# Fitting a helical minibinder to a DUF559 protein

A patch of aromatic and aliphatic side chains with a polar rim poses an awkward chemical problem. A binder has to cover the oily surface closely while compensating any polar groups it cuts off from water. Here the patch belonged to a DUF559 domain-containing protein from *Campylobacter concisus*, and its partner was a 92-residue minibinder.

Target sequence, possibly a single domain: MAYAYEKRVPIKEDIYCDFYIPKGKIYIEFWGYEDDEAYIKRKEQKIELYKKYNLNLIEIDNGTISNLDDYLPKRILKFGVSLNL

Starting binder: QEEELREELEELRDNLDFLVLYRMIRMMARGLRNGEDVDVDAFERQLRARIERFLAQVPPEFRPEFQRIAEERLADALPIARRILEKRRRRQ

Modelled complex:
């Protein structure tokens, strides 16, 4: 399964995702600490862009880290990419 | 017969790609947990060890090809891992 790091998202706005999986056109974003208002605003803006362009987004943050082994394969499968694990 | 072999090799390639991708994702996730310090040399050693275990399961006639693919994946991943881990150290 091919993948890319720090890929430019092919939309009008100039944003980059952390990881990209071409097979399902899946963009992966890591969200860090969320107490910073500027950071939260930028995060919300990026999420709205993923929605606006109907892009497949997987979000990884403190809430998903402890269950990553279950979370990530299920989300990848949800976007139509089968993993033979 | 050719189709079955092609599918099997594609599955092996997908498994190798996911192995590397998943380890990179886990490394970044550990950085988000605060206080967990992962050095790039240890990460590389662990990743290479997992790749070696994967290669042992690849039919011998295809191991050289998968070794080359693995080196390409490592060459792509390790500079990024080093940048991520260096960035984390500076913030702490």
């Amino acid at each position: 399964m091919a993948y890319a790091y720090e890929k430019r998202v092919p939309i009008k706005e100039d944003i980059y995702c952390d990881f990209y999986i071409p097979k399902g056109k899946i963009y992966i974003e890591f969200w860090g600490y969320e107490d910073d208002e500027a950071y939260i605003k930028r995060k919300e803006q990026k999420i709205e862009l993923y929605k606006k362009y109907n892009l497949n987004l997987i979000e990884i943050d403190n809430g998903t880290i402890s269950n990553l082994d279950d979370y990530l394969p299920k989300r990848i499968l949800k976007f139509g990419v089968s993993l033979n694990l | 017969q050719e189709e079955e072999l092609r599918e099997e090799l594609e599955e092996l390639r997908d498994n190798l790609d996911f192995l590397v991708l998943y380890r990179m994702i886990r490394m970044m996730a550990r950085g988000l947990r605060n206080g967990e310090d992962v050095d790039v040399d240890a990460f590389e050693r662990q990743l290479r060890a997992r790749i070696e275990r994967f290669l042992a399961q690849v039919p011998p006639e295809f191991r050289p090809e998968f070794q080359r693919i693995a080196e390409e994946r490592l060459a792509d991943a390790l500079p990024i891992a080093r940048r991520i881990l260096e960035k984390r150290r500076r913030r702490q």

A script chose each substitution and applied it to the parent, meaning the best design so far. All structures and effects were computed rather than measured, with outcomes drawn from comparisons of predicted interfaces.

## Helix 1 and the target's N-terminus and strands

D17I gave a predicted loss. The binder's Asp17 had hydrogen-bonded to the backbone of target Met1 and rested against Met1 and Tyr3. An isoleucine side chain cannot make that bond, a plausible cause, although the mutant could not be placed reliably.

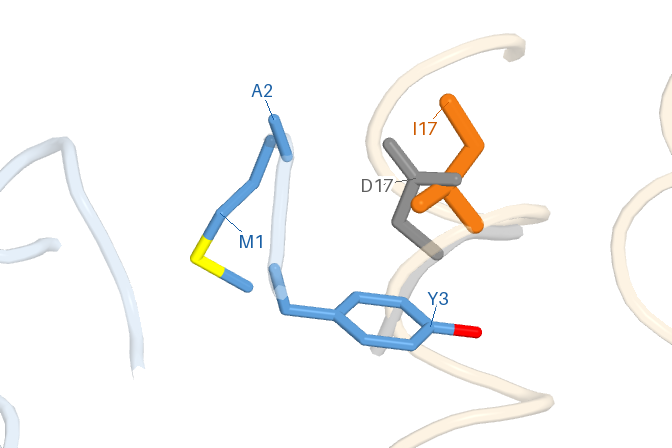
D17I beside target Met1, Ala2 and Tyr3, with the old side chain gray, the new one orange and target residues blue. These views use one predicted model apiece and draw its polar contacts as dashes; a bond that most other predictions lack is treated as absent in the text.

With M28L, computed binding went down. Binder Met28 had reached target Asp18, Phe19 and Phe30, while leucine kept only the aromatic rings. Its shorter reach may have mattered, and a new salt bridge from binder Arg88 to target Asp18 did not make up the difference.

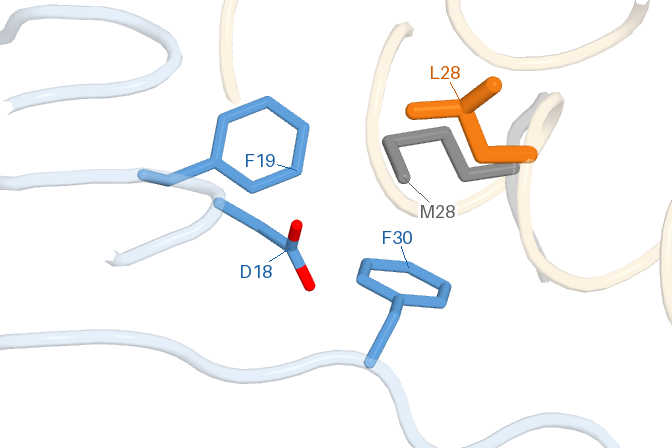
M28L with target Asp18, Phe19 and Phe30.

I25P was predicted to weaken binding greatly. Binder Ile25 had sat among target Phe19, Phe30, Leu68 and Leu72, and the mutant had no dependable placement. Proline lacks the backbone NH that a helix relies on, so it probably distorted helix 1.

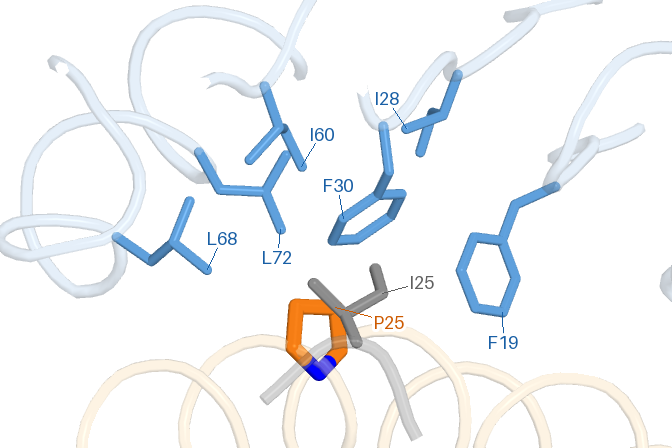
I25P amid target Phe19, Phe30, Leu68 and Leu72.

E10I left computed binding essentially unchanged, and the parent stayed. Neither side chain made lasting contact with the target, so the added hydrophobic surface apparently had nothing to cover.

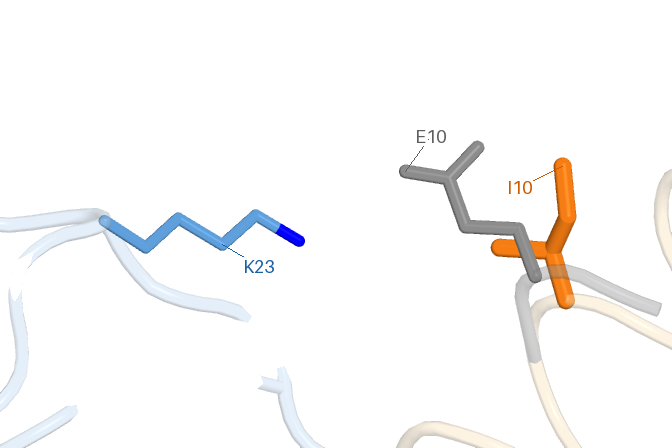
E10I with target Lys23.

## The target helix around Leu68

Y22I brought a large predicted gain and became the parent. Binder Tyr22 had hydrogen-bonded to target Asp69 and touched Leu72. Isoleucine gave up that bond and lay against target Leu68 and Leu72, a natural match for an aliphatic side chain.

Its neighbors adjusted too. Binder Phe18 picked up target Leu72 and Pro73, and binder Met24 reached target Tyr3, while the binder's Leu21 and Ile25 shed some contacts. The smaller residue may have let the whole helix settle more favorably.

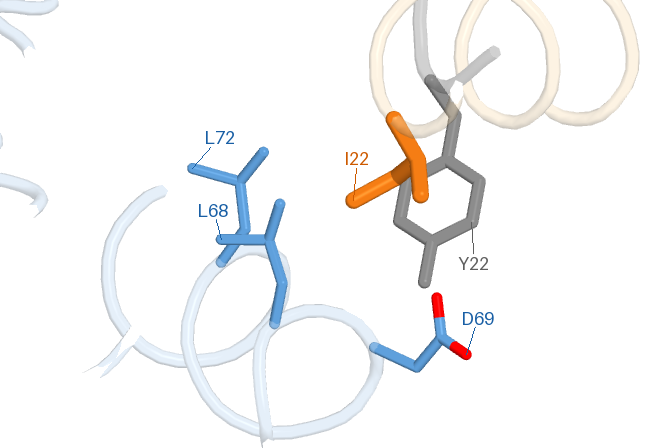
Y22I against target Leu68, Asp69 and Leu72.

## Along helix 3

R89H made no appreciable difference to predicted binding and was not kept. Neither residue engaged the target consistently, which may explain the indifference.

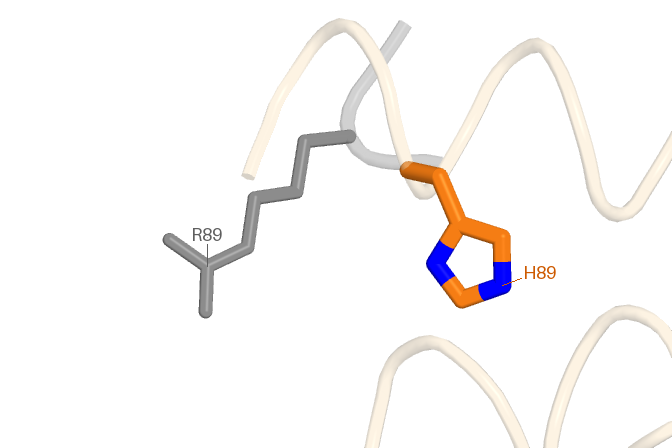
R89H, with the old binder overlaid on the new pose and no target residue near enough to draw.

Computed binding fell sharply with I84Y. In the parent, binder Ile84 leaned on target Tyr5, whereas the new tyrosine found no stable partner. The ring was perhaps too bulky for the space that isoleucine had occupied.

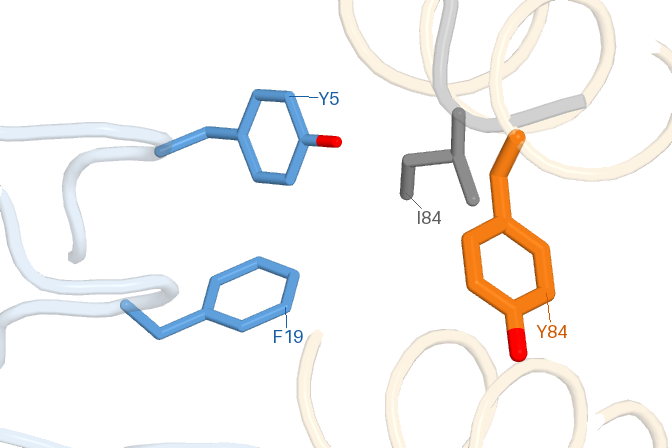
I84Y with target Tyr5 and Phe19.

## Around the target's Phe19 and Phe30

The I25M mutant was predicted to bind more weakly. Binder Ile25 by now touched target Phe19, Ile60 and Leu68; methionine kept these and added Ile28, Phe30 and Leu72. However, binder Met24 lost target Tyr3, and binder Leu32 lost target Tyr33. The longer chain may have made its contacts at the expense of the surrounding fit.

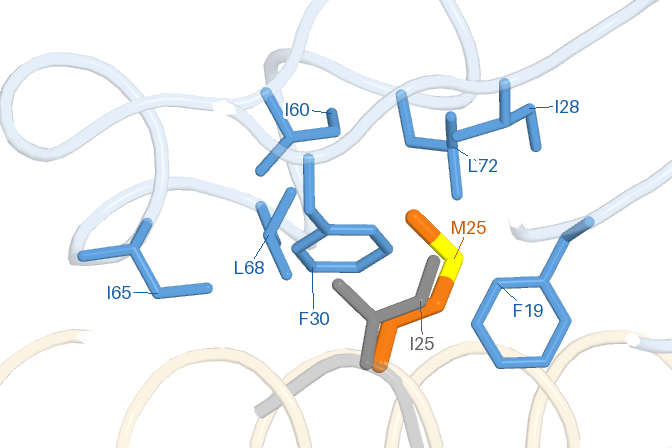
I25M among target Phe19, Ile28, Phe30, Ile60, Leu68 and Leu72.

M28L, tried again on the parent carrying Ile22, produced a large predicted loss. Methionine had spanned target Phe19 and Phe30, but leucine held only Phe30. The binder shifted, and its Met24 came away from target Tyr3 and Phe19. Both results suggest that position 28 benefits from methionine's length and flexibility.

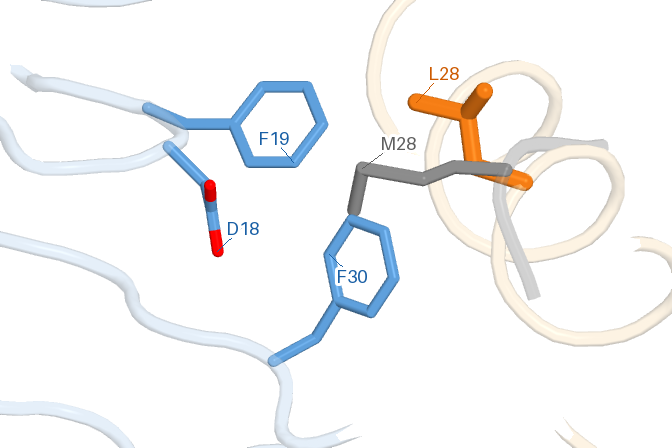
M28L near target Asp18, Phe19 and Phe30.

M24L was predicted to strengthen binding, and it joined Y22I in the parent. Both side chains touched target Tyr3 and Phe19, so the contacts alone do not explain the gain. Leucine has fewer rotatable bonds and may pay less to be held still. The same exchange thus had opposite effects one helical turn apart.

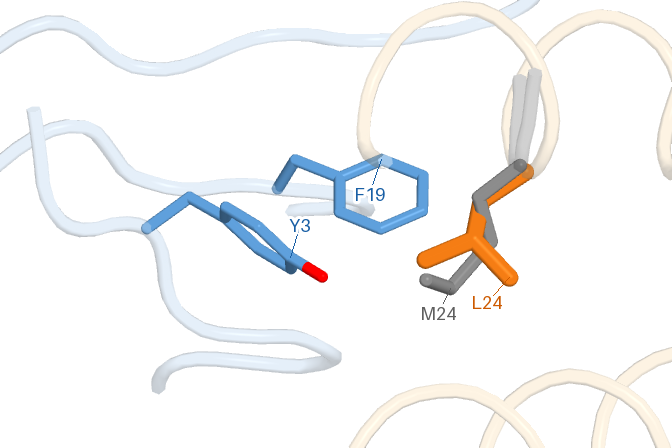
M24L against target Tyr3 and Phe19.

Predicted binding held steady with L32M, so leucine stayed. Methionine retained target Phe30 and Tyr33 and lost Gly32, suggesting that either hydrophobic chain could cover these rings.

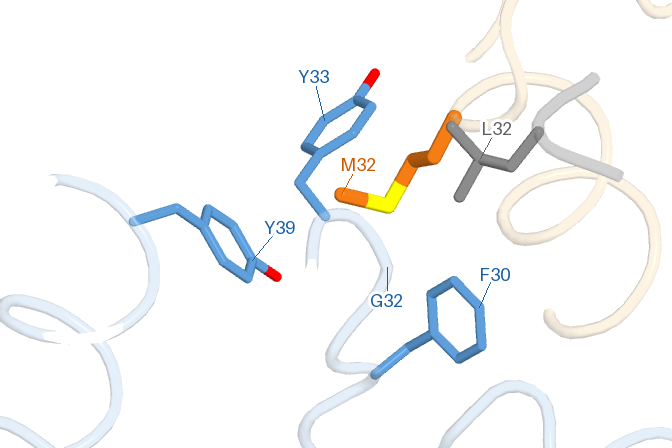
L32M near target Phe30, Gly32, Tyr33 and Tyr39, with the old binder overlaid on the new pose.

## Between the target's Met1 and the hydrophobic center

D14P lowered computed binding. Proline still touched target Met1 but lacked the hydrogen bond that binder Asp14 had made to its backbone. Binder Glu11 also stopped packing against target Asn84. The missing bond, strain in the helix, or both could be responsible.

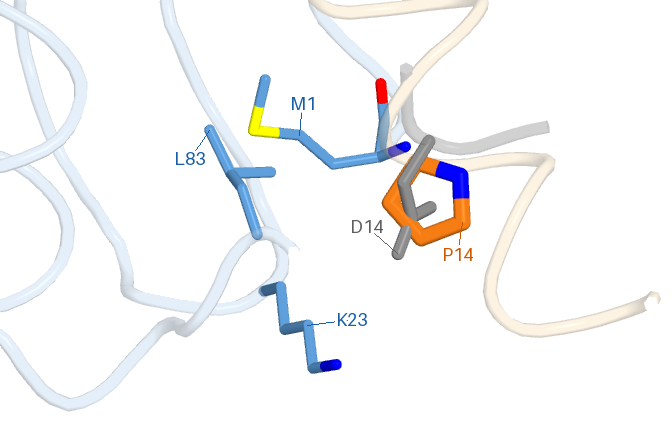
D14P with target Met1, Lys23 and Leu83.

A large predicted loss followed L21T. Binder Leu21 had lain against target Tyr3 and Phe19, whereas threonine touched Tyr3 and Ile21. The binder moved, and its Asp14 lost hold of target Met1. A short, partly polar side chain was probably a poor cover for this aromatic surface.

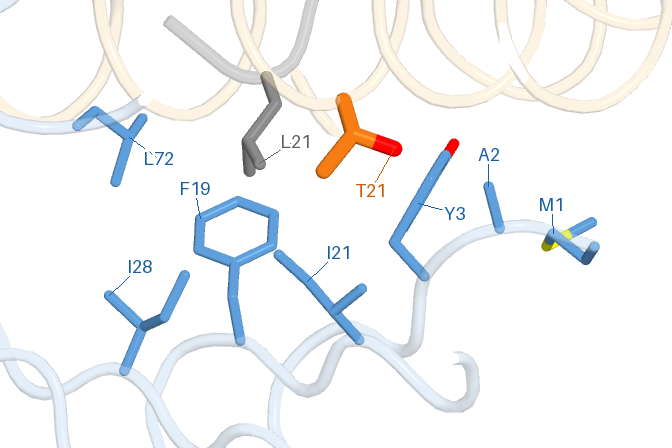
L21T with target residues including Met1, Tyr3, Phe19 and Ile21.

The I25W mutant was predicted to bind far more weakly. Tryptophan kept target Phe19 and traded Ile60 and Leu68 for Ile21, Ile28, Phe30, Leu72 and Ile76. Meanwhile, binder Phe18 lost target Met1 and Leu72. As with methionine, a longer side chain at position 25 touched more of the target but seemed to unseat other parts of the helix.

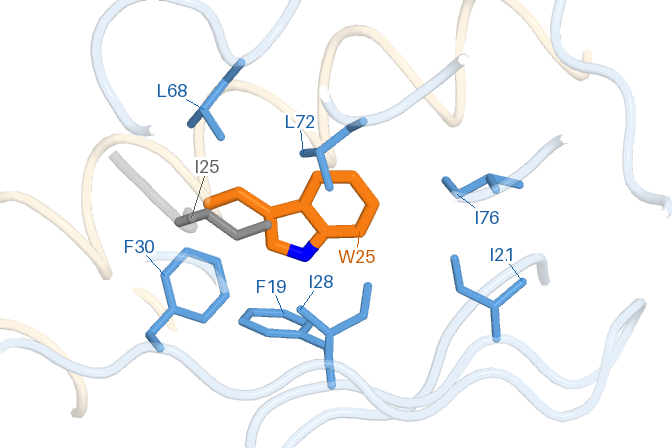
I25W among target Phe19, Ile21, Ile28, Phe30, Leu68, Leu72 and Ile76.

D17Y sent computed binding down. Tyrosine contacted target Met1 and Ala2 but did not reproduce aspartate's hydrogen bond to the Met1 backbone. Together with D17I, this suggests that the polar link was worth more than extra hydrophobic surface.

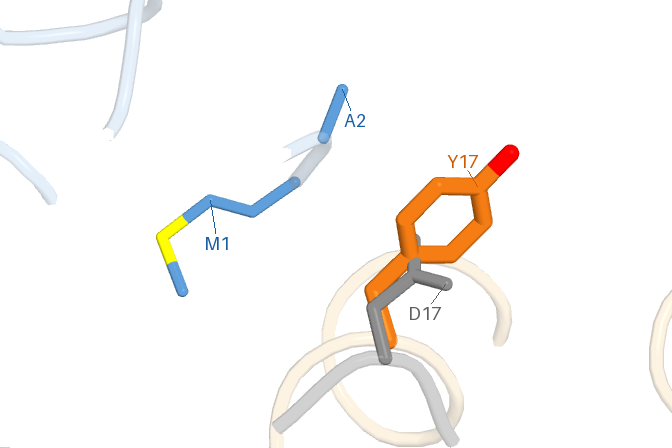
D17Y beside target Met1 and Ala2.

## The flanking surfaces

R88W was neutral in the predictions and was not carried forward. Binder Arg88 had only grazed target Tyr33, and tryptophan formed no persistent contact, so little appeared to be at stake.

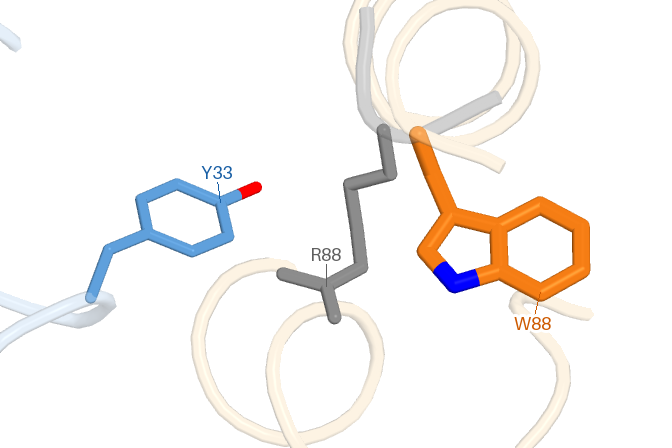
R88W with target Tyr33.

L24V was predicted to weaken binding. Valine kept target Phe19 but lost Tyr3, which both leucine and methionine had reached. Being a carbon smaller than leucine, it was probably too short to bridge the rings, and its branching near the backbone is also less suited to a helix.

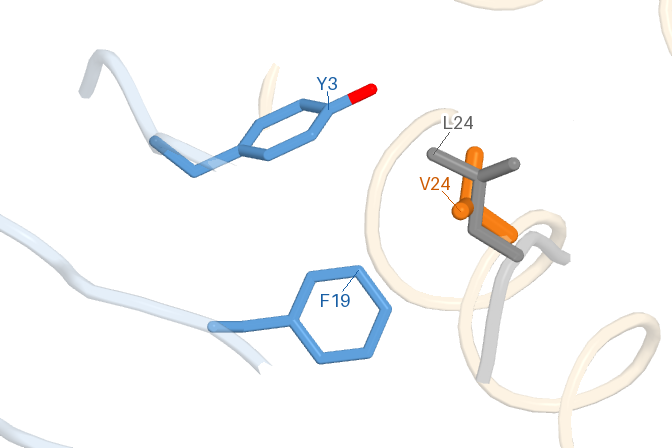
L24V beside target Tyr3 and Phe19.

With F18Y, computed binding stayed about level, and the parent was retained. Tyrosine preserved the ring's contacts with target Met1, Leu72, Pro73, Leu83 and Leu85 and added Ile76. The site seemed to accommodate the hydroxyl without benefiting from it.

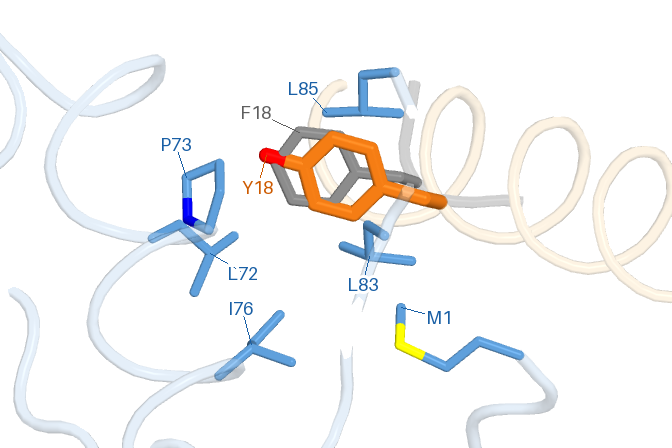
F18Y among target Met1, Leu72, Pro73, Ile76, Leu83 and Leu85.

## The whole interface

The best design carried Y22I and M24L and was predicted, with a confidently modelled interface, to bind far more tightly than the start.

Final binder: QEEELREELEELRDNLDFLVLIRLIRMMARGLRNGEDVDVDAFERQLRARIERFLAQVPPEFRPEFQRIAEERLADALPIARRILEKRRRRQ

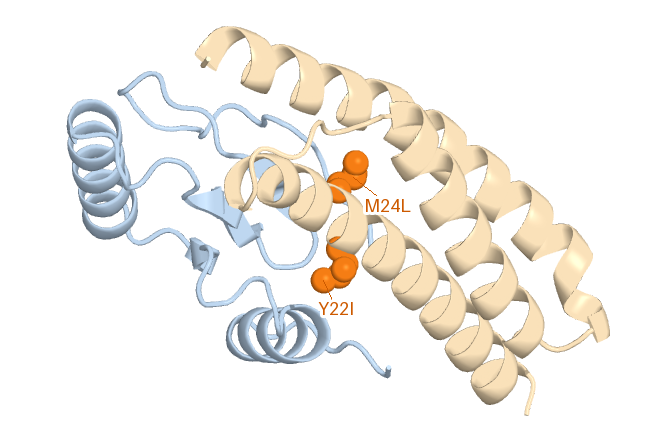
The final complex, with the target pale blue, the binder pale orange and side chains that differ from the start as orange spheres.

The predictions favored a hydrophobic stripe along binder helix 1, sized position by position. It had an aromatic ring at 18, leucines at 21 and 24 against target Tyr3 and Phe19, and isoleucine at 22 against target Leu68 and Leu72. Binder position 25 did best with compact isoleucine and 28 with methionine's reach, while 32 accepted leucine or methionine.

At the rim, they favored keeping binder Asp14 and Asp17 for hydrogen bonds to the backbone of target Met1, and binder Ile84 against target Tyr5. The substitutions tried at binder positions 10, 88 and 89 mattered little.

The models argued against proline in helix 1, shorter side chains at 21, 24 or 28 that lose their target partners, and longer or bulkier ones at 25 or 84. On this surface, predicted binding appeared to depend more on how a side chain let its neighbors fit than on how much of the target it touched.